Minibinder variants against ribosomal protein eL30

A phenylalanine, set in a loop between a proline and a methionine, lay at the centre of the modelled binding site on eL30, a large ribosomal subunit protein from Sulfurisphaera tokodaii. A lysine-rich stretch and a helix bearing a tyrosine flanked it. All structures and binding outcomes here were computed, not measured.

Target sequence: MAEVTGFESELKTLLRTGKVVFGSKKTIKMVKTGKVKMVIIASTLRQDLKDDILAYAKISNIPVYQYNGSAYELGTLCGKPFMISTIGVIDPGESRLLEEIKEGAQ

Starting binder, 81 residues with three helices: SDELERAEEEAQERLVESAIRFLREGRESPEARRRLAAEYRRLFREYAELMGDPPRPGEIARLFDEFLASLARAEEYAARQ

Computed backbone of the complex, before any changes:
């Protein structure tokens, strides 16, 4: 999947206006319950966790976006004092990130 | 498993609490500030080991500074309102 132009801006809008969870295991758990609209993963996410996320997201027909940067860069973008390897998006709010990922798949 | 999920969440909570303590209690003295910064770095390294993603030079400090700046701004704004 190609890099989303303006990802940083749309991520910040997502965090401000939407609802997310942080963490790979928490995200997988919520994907299984059908509450997740999309998943964002860092490029440095541990392979076993990435494989699980892709498998569960495929079953649930949920898009997965791989952010081109590390978990440290993603944590910085989210304003957290810890690295973030996985974000589960519950409510995209006013962010256009989900729409742009679907359009970019063309 | 659930065990890794729980450990991940607990480590995240400890890091947030450590950063908040640094902001609030680190004002009391330079020594308190150094001690609390060292505590944050220790907790961060433990979390990084858990996640299998050892920090590159400068990444801990940059992430910490960004979080502290945003938190300090929010606290100062709330206190003045």
């Amino acid at each position: 999947m190609a890099e989303v132009t303006g990802f940083e801006s749309e991520l910040k809008t997502l965090l401000r206006t939407g609802k997310v969870v942080f963490g790979s295991k928490k995200t997988i758990k919520m994907v299984k319950t059908g509450k997740v609209k999309m998943v964002i993963i860092a490029s440095t996410l541990r392979q076993d966790l990435k494989d699980d996320i892709l498998a569960y997201a495929k079953i649930s027909n949920i898009p997965v976006y791989q952010y081109n940067g590390s978990a440290y860069e993603l944590g910085t973008l989210c304003g957290k004092p810890f690295m973030i390897s996985t974000i589960g998006v519950i409510d995209p709010g006013e962010s256009r990130l989900l729409e742009e990922i679907k359009e970019g798949a063309q | 498993s659930d065990e890794l999920e729980r450990a991940e969440e607990e480590a995240q909570e400890r890091l947030v609490e450590s950063a908040i303590r640094f902001l609030r209690e680190g004002r009391e003295s330079p020594e308190a500030r150094r001690r609390l910064a060292a505590e944050y770095r220790r907790l961060f390294r433990e979390y990084a080991e858990l996640m299998g993603d050892p920090p590159r030079p400068g990444e801990i400090a940059r992430l910490f500074d960004e979080f502290l700046a945003s938190l300090a701004r929010a606290e100062e704004y709330a206190a003045r309102q």

Each trial was built on and compared with the template, the best design up to that point. Replacements were carried forward only when a variant improved on it.

Trial 1 was F44Y+M51R, in binder helix 2. Phe44 had rested against target Tyr72, Phe82 and Met83, while Met51 had only grazed target Arg46 and Ser85. The pair was expected to lower affinity. The complex could not be modelled reliably, so the cause stayed open. A hydroxyl among nonpolar groups and a positive charge near target Arg46 were both plausible costs.

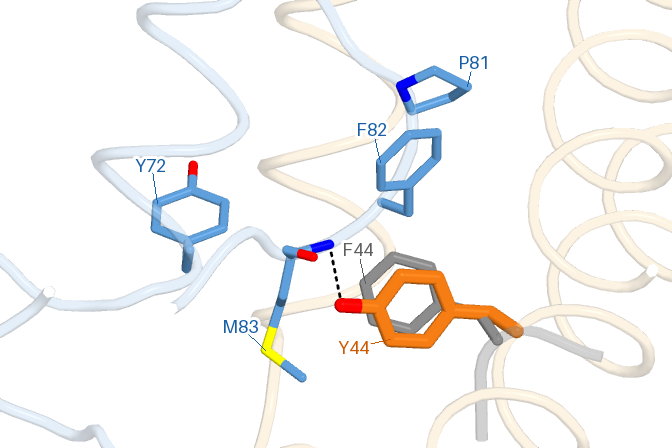
F44Y beside target Tyr72, Pro81, Phe82 and Met83, with the old side chain gray, the new one orange and target residues blue. Only one of the repeated predictions is pictured each time, with dashes for its possible hydrogen bonds; a bond that most other predictions lack is treated as absent in the text.

Trial 2 was L63R+F67M, in binder helix 3. Leu63 had touched target Tyr72, Pro81 and Phe82, and Phe67 had covered target Gly79, Lys80 and Pro81. With these swapped in, the design ended up a weaker predicted binder. Its placement was uncertain. Arginine may have been costly to bury, though the two replacements were not separated here.

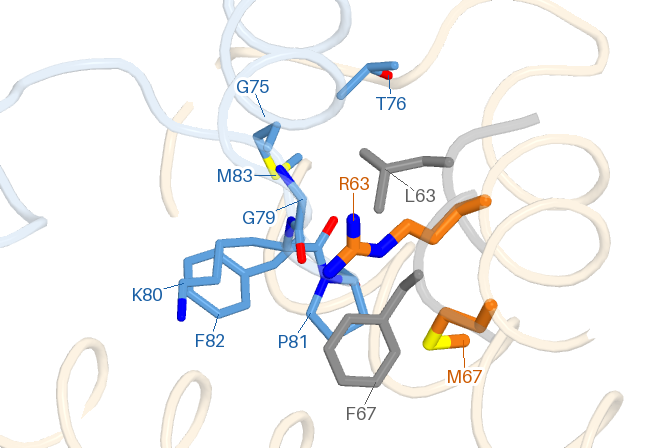
L63R+F67M laid onto the template's pose, near target Thr76 and Gly79 through Met83.

Trial 3 was D53W+L63K. The backbone of Asp53, in a binder loop, had hydrogen-bonded to target Tyr72, which binder Leu63 also touched. When assessed, the variant was predicted to underperform the template by a wide margin. No dependable arrangement emerged. Charge at position 63 was again a suspect, but so was the bulky tryptophan.

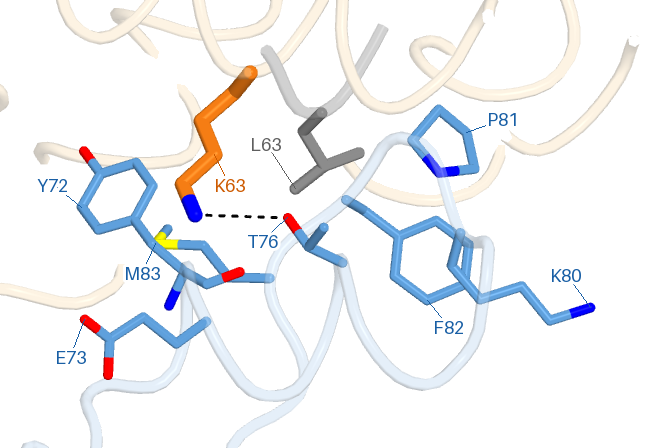
L63K among target Tyr72, Thr76, Pro81 and Phe82.

Trial 4 was Y47N, in binder helix 2. Tyr47 had lain against target Phe82 and Met83 and hydrogen-bonded to the Met83 backbone. The calculations indicated that the replacement strongly disfavored complex formation. They gave no trustworthy contacts, but asparagine was probably too short to reach that backbone or cover the surface around it.

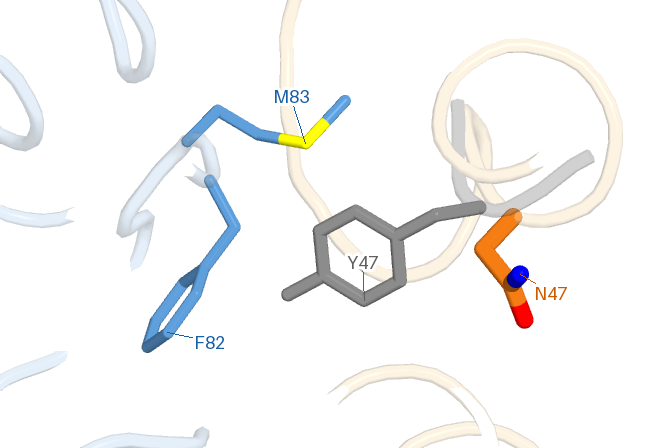
Y47N superimposed on the template's pose, with target Phe82 and Met83.

Trial 5 was F67M alone, replacing the binder ring that lay over target Gly79, Lys80 and Pro81. It was expected to reduce affinity. The binder's position was unresolved, though a flexible methionine seemed a poor substitute for a flat ring against this loop. This half of trial 2 was thus unfavorable by itself.

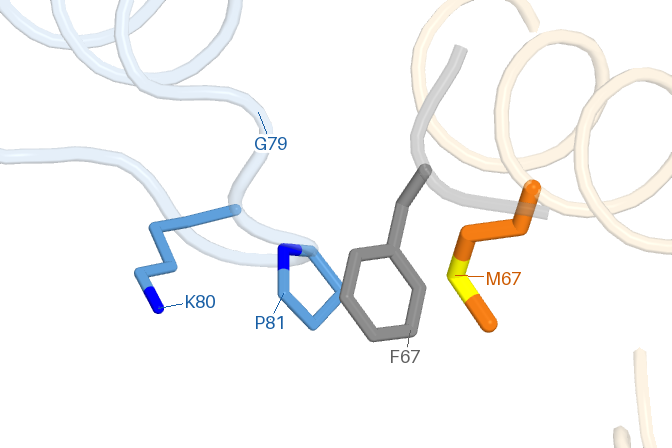
F67M laid onto the template's pose, beside target Gly79, Lys80 and Pro81.

Trial 6 was Q12F+Y47R. Gln12, in binder helix 1, had touched target Phe82, as had binder Tyr47, the partner of the target's Met83 backbone. The swap produced a much weaker predicted binder, with no reliable geometry. Arginine had length and hydrogen-bond donors, but its charge may have suited the nonpolar patch badly. The added phenylalanine could also have contributed.

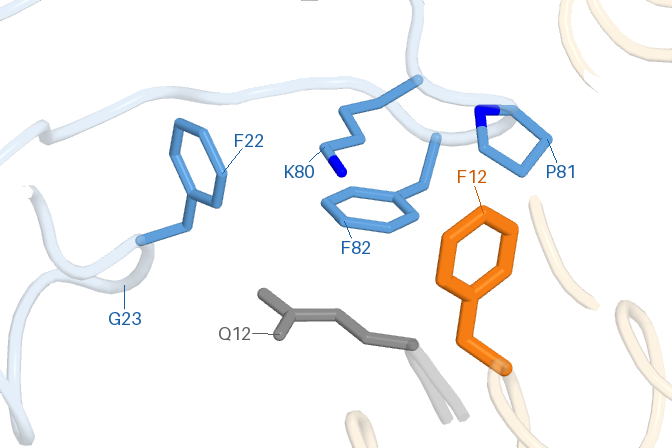
Q12F overlaid on the template's pose, near target Phe22, Gly23, Pro81 and Phe82.

Trial 7 was E9D+Y47V. Glu9, in binder helix 1, had formed a salt bridge with target Lys26, and Tyr47 had met target Phe82 and Met83. In the computed assessment, the variant underperformed the template. It could not be placed with confidence. Both side chains were shorter and valine's could not hydrogen-bond, so either might have lost its partner.

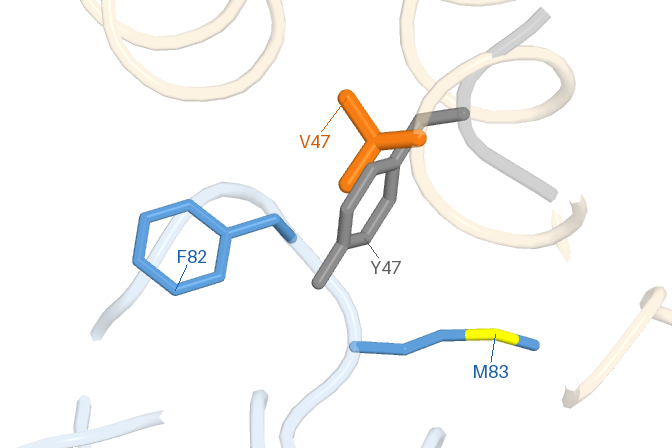
Y47V with target Phe82 and Met83.

Trial 8 was Y40F+Y47Q, both in binder helix 2. Tyr40 had leaned on target Pro81 and hydrogen-bonded to its backbone, while Tyr47 had done likewise at target Met83. The calculations indicated that the pair favored complex formation, and the variant became the template. Phe40 kept the packing without the bond. Gln47 preserved the tyrosine's contacts, backbone bond included, and binder Glu8 gained a hydrogen bond to target Ser24. Position 47 evidently did not need a ring, although neither replacement could be credited alone.

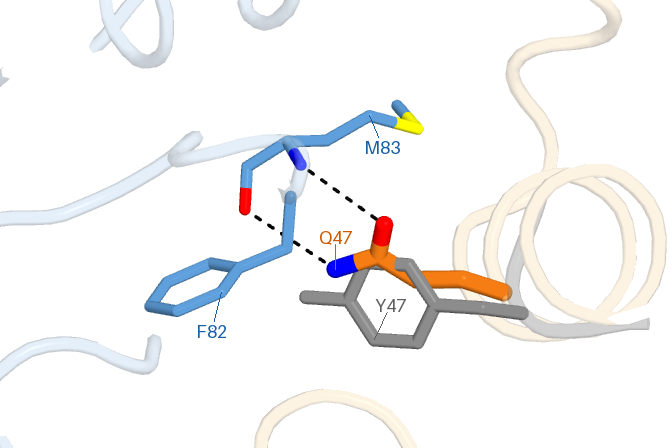
Y47Q with target Phe82 and Met83.

Trial 9 was L4E, near the start of binder helix 1, where leucine had rested on target Lys25. The replacement was expected to raise affinity and was carried forward. Glu4 kept the contact and added a salt bridge to the lysine. Further hydrogen bonds joined binder Glu8 and Gln12 to the backbones of target Lys26 and Phe22, respectively, and the binder's Leu63 backbone to target Tyr72. Pairing the charges probably helped seat the helix.

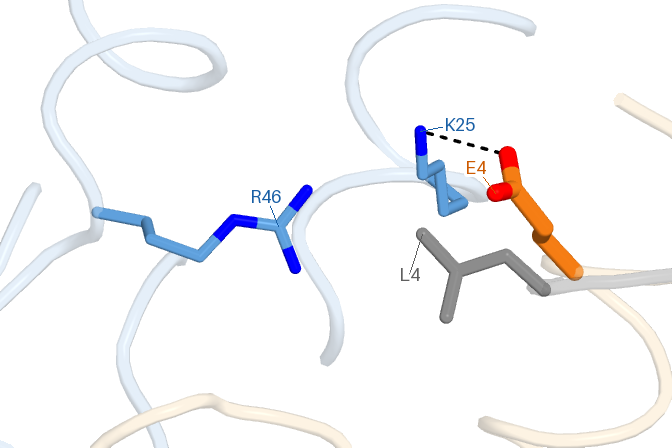
L4E near target Lys25 and Arg46.

Trial 10 was F40Y+L63Y. Binder Phe40 had touched target Pro81, and Leu63 had touched target Pro81 and Tyr72, bonding to the latter through its own backbone. With both tyrosines in, the design ended up a far stronger predicted binder and became the template. Tyr40 regained its bond to the Pro81 backbone. Tyr63 nestled among target Tyr72, Gly75, Thr76, Pro81 and Phe82 and hydrogen-bonded to the backbones of Gly75, Lys80 and Phe82, while binder Glu66 met target Thr76. Rings tipped with hydroxyls seemed to suit a surface mixing nonpolar groups with available backbone, though each tyrosine's share was unknown.

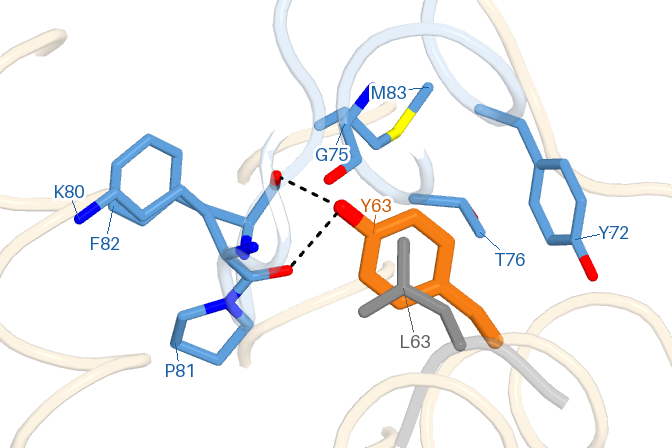
L63Y among target Tyr72, Gly75, Thr76 and Lys80 through Met83.

Trial 11 was E8A+D53L. Binder Glu8 had sat against target Gly23 and Lys25, hydrogen-bonding to the backbone from Ser24 through Lys26 and to the serine side chain. Binder Asp53 by now bonded to target Thr44 and touched it and Met83. On assessment, the variant was predicted to fall short of the template. Ala8 made no lasting contact, and Leu53 kept only the packing against Thr44. Binder Glu4 left target Lys25 for Arg46, and Glu5 lost target Lys26. Helix 1 appeared to have lost an anchor, but the loop replacement may also have mattered.

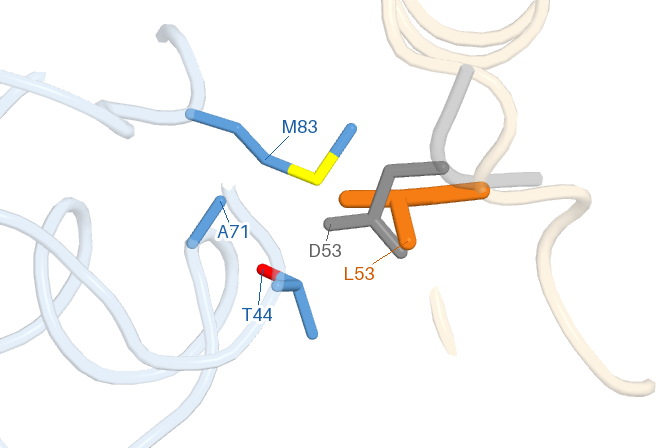
D53L near target Thr44, Ala71 and Met83.

Trial 12 was E8L+F67M, replacing the binder glutamate at target Ser24 through Lys26 and the ring over target Gly79 through Pro81. By calculation, the pair strongly disfavored complex formation. Leu8 found no stable partner, and Met67 merely brushed Pro81. Binder Glu4 and Glu5 lost packing against target Lys25 and Lys26, and Gln12 lost its bond to target Phe22. A carboxylate can accept hydrogen bonds from the free backbone amides at a helix's start, which leucine cannot, and this probably compounded the cost of F67M.

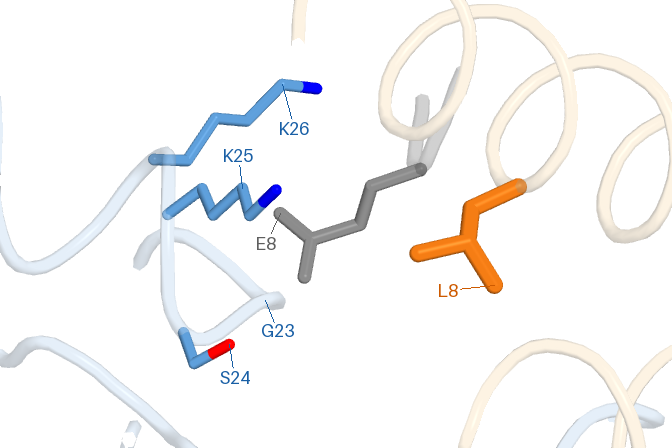
E8L beside target Gly23, Ser24, Lys25 and Lys26.

Trial 13 was Y40L+F67M. Both binder rings had lain against target Pro81, with Tyr40 also bonded to its backbone. The replacements were expected to lower affinity sharply. Neither new side chain held a steady contact, and binder Tyr63 and Asp53 lost touch with target Gly75 and Met83, respectively. Removing both rings seemed to loosen the neighboring interface too.

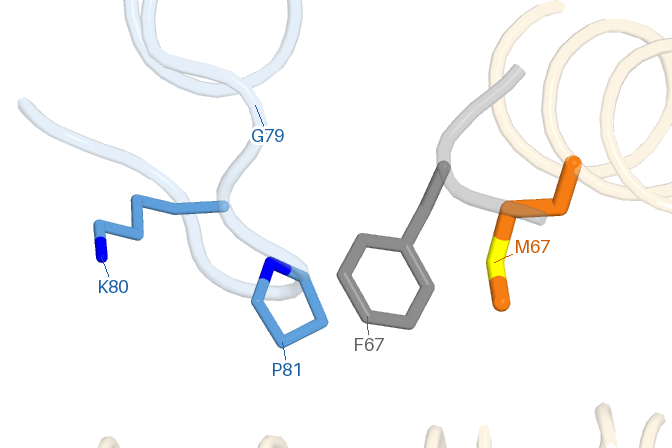
F67M beside target Gly79, Lys80 and Pro81.

Trial 14 was E5H, in binder helix 1. Glu5 had lain along target Lys25 and Lys26 and formed a salt bridge with Lys29. With histidine swapped in, the design was predicted to bind much like the template, which was retained. His5 kept the packing without the salt bridge, suggesting that this particular charge pair added little.

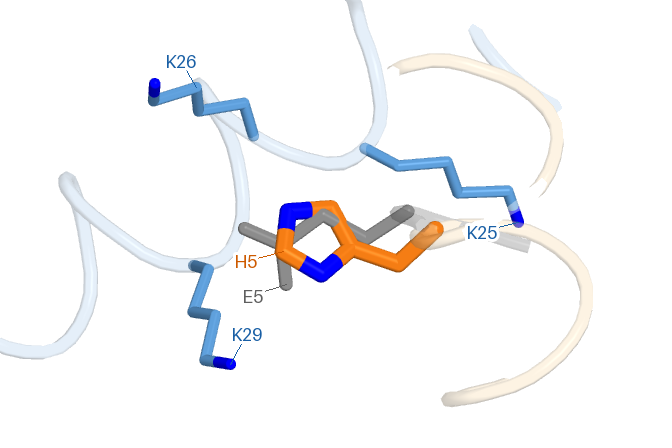
E5H with target Lys25, Lys26 and Lys29.

Trial 15 was Q47N. Binder Gln47 had touched target Phe82 and Met83 and bonded to the Met83 backbone. The modelled variant greatly underperformed the template and had no well-defined placement. Asparagine carried the same amide on a chain one carbon shorter, so insufficient reach was the likely cause, as in trial 4.

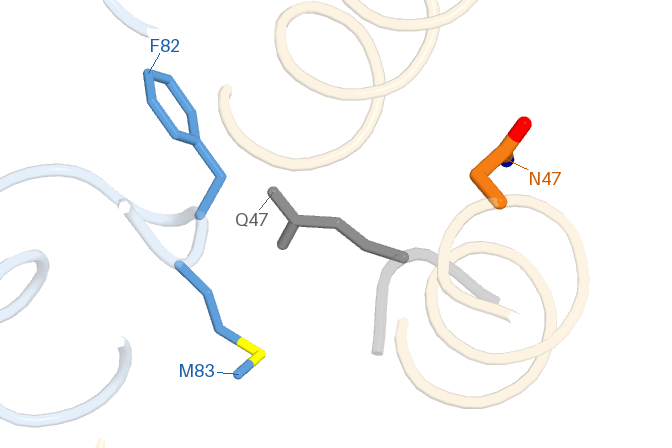
Q47N laid onto the template's pose, with target Phe82 and Met83.

Trial 16 was Q47W+L50W, in binder helix 2. Gln47 had engaged target Phe82 and Met83, whereas Leu50 had scarcely reached target Arg46. The calculations indicated that the tryptophans heavily disfavored complex formation. Trp47 only skimmed Met83, without the backbone bond, and binder Met51 lost target Ser85. The Trp50 backbone bonded to target Arg46 and binder Glu5 gained packing against target Lys29, but these apparently could not offset a poor fit of the large rings.

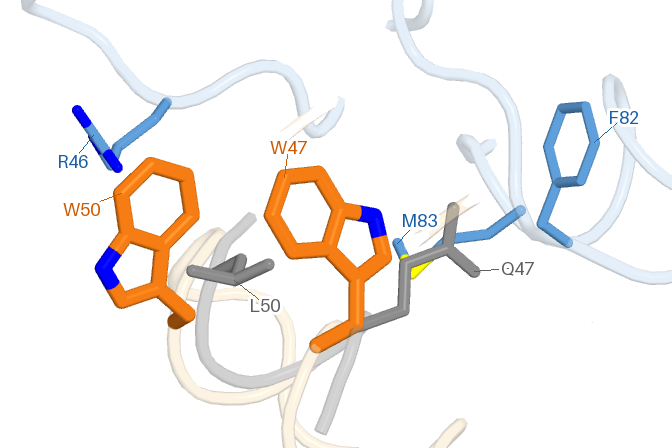
Q47W+L50W near target Arg46, Phe82 and Met83.

Trial 17 was E8K+E59K. Binder Glu8 had bonded to target Ser24 through Lys26, and Glu59, in helix 3, had touched target Tyr72. The charge reversals were expected to lower affinity substantially. Lys59 still touched Tyr72, but Lys8 lost the hydrogen bonds and lay near the similarly charged target Arg46. Binder Glu4 switched from target Lys25 to Arg46, Asp2 paired with Lys25, and Glu5 left target Lys26. This pointed toward position 8 without isolating it.

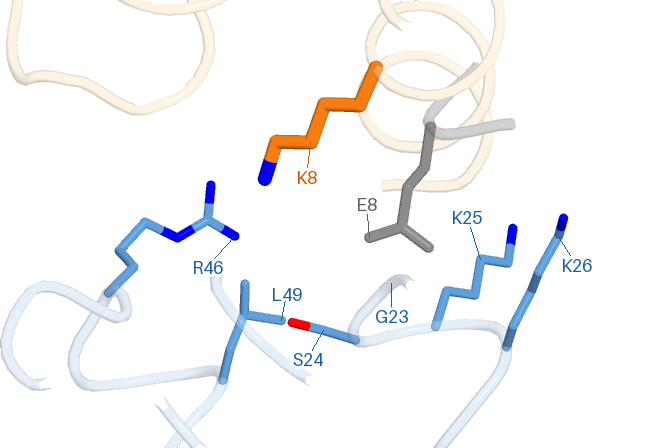
E8K near target Gly23 through Lys26 and Arg46.

Trial 18 was F44W, in binder helix 2, where the template's phenylalanine rested on target Met83. The swap left a far weaker predicted binder. Trp44 touched target Tyr72, Pro81 and Phe82 instead, and binder Asp53 lost its packing against target Thr44. The contacts alone did not explain so large a drop, though the bigger ring may have crowded the interface.

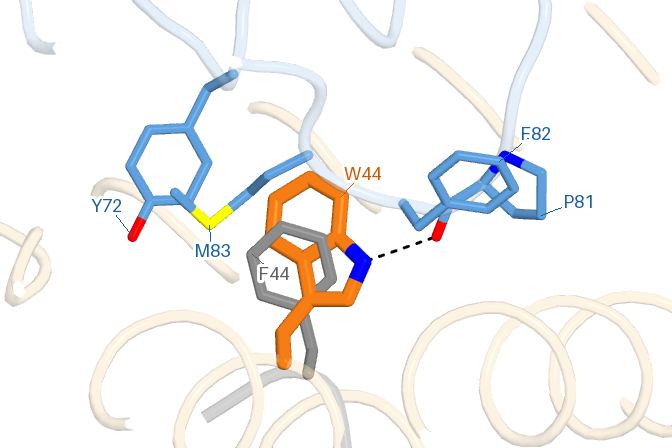
F44W among target Tyr72, Pro81, Phe82 and Met83.

Trial 19 was Q12E+Y63L. Binder Gln12 had touched target Phe82 and bonded to the Phe22 backbone, while Tyr63 had bonded to the backbones of target Gly75, Lys80 and Phe82. When assessed, the variant was predicted to trail the template by far. Those bonds all disappeared, leaving Glu12 against target Phe82 and Leu63 against target Tyr72 and Thr76. Binder Glu5 and Glu8 also lost their hold on target Lys26. Each replacement removed a side-chain hydrogen-bond donor, which was the likely cost.

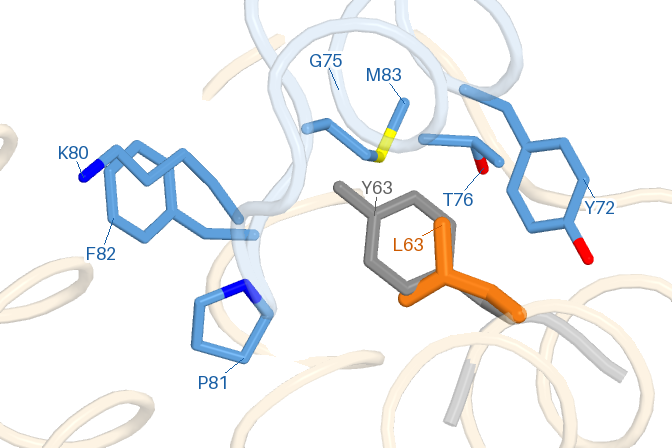
Y63L among target Tyr72, Gly75, Thr76 and Lys80 through Met83.

The best design overall was the variant from trial 10. It differed from the start by L4E+Y47Q+L63Y, position 40 having returned to tyrosine. It ranked far above the start in predicted binding, and its interface was modelled with confidence.

Final sequence: SDEEERAEEEAQERLVESAIRFLREGRESPEARRRLAAEYRRLFREQAELMGDPPRPGEIARYFDEFLASLARAEEYAARQ

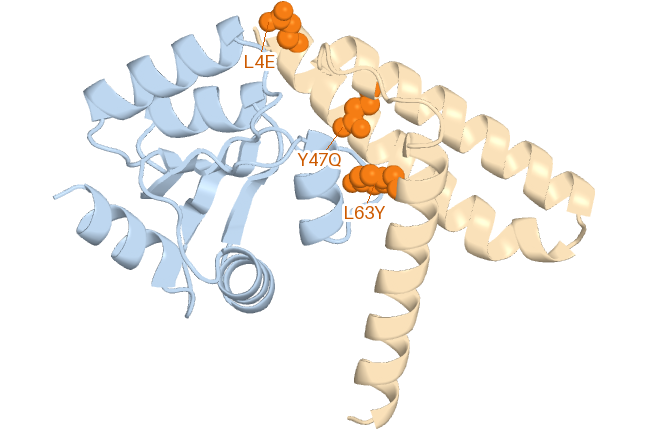
The whole final complex, with the target pale blue, the binder pale orange and the side chains that differ from the start as orange spheres.

The predictions favored a binder that covered target Pro81, Phe82 and Met83 while hydrogen-bonding to the backbone in and around that loop. Tyrosines at binder positions 40 and 63 did both, and phenylalanines at 44 and 67 supplied packing. Position 47 appeared to need a neutral donor of suitable reach and shape, either glutamine or tyrosine. Along binder helix 1, the models favored glutamate at 4 to pair with target Lys25, glutamate at 8 to cap the backbone of target Ser24 through Lys26, and glutamine at 12 to bond to the target's Phe22 backbone. Position 5 tolerated histidine. The evidence for positions 8, 12, 40 and 63 came only from paired replacements.

The predictions weighed directly against asparagine at binder position 47, tryptophan at 44 and methionine at 67. Paired trials also argued for avoiding positive charge at 8, 47 or 63, nonpolar side chains at 8, leucine at 40, and valine or tryptophan at 47.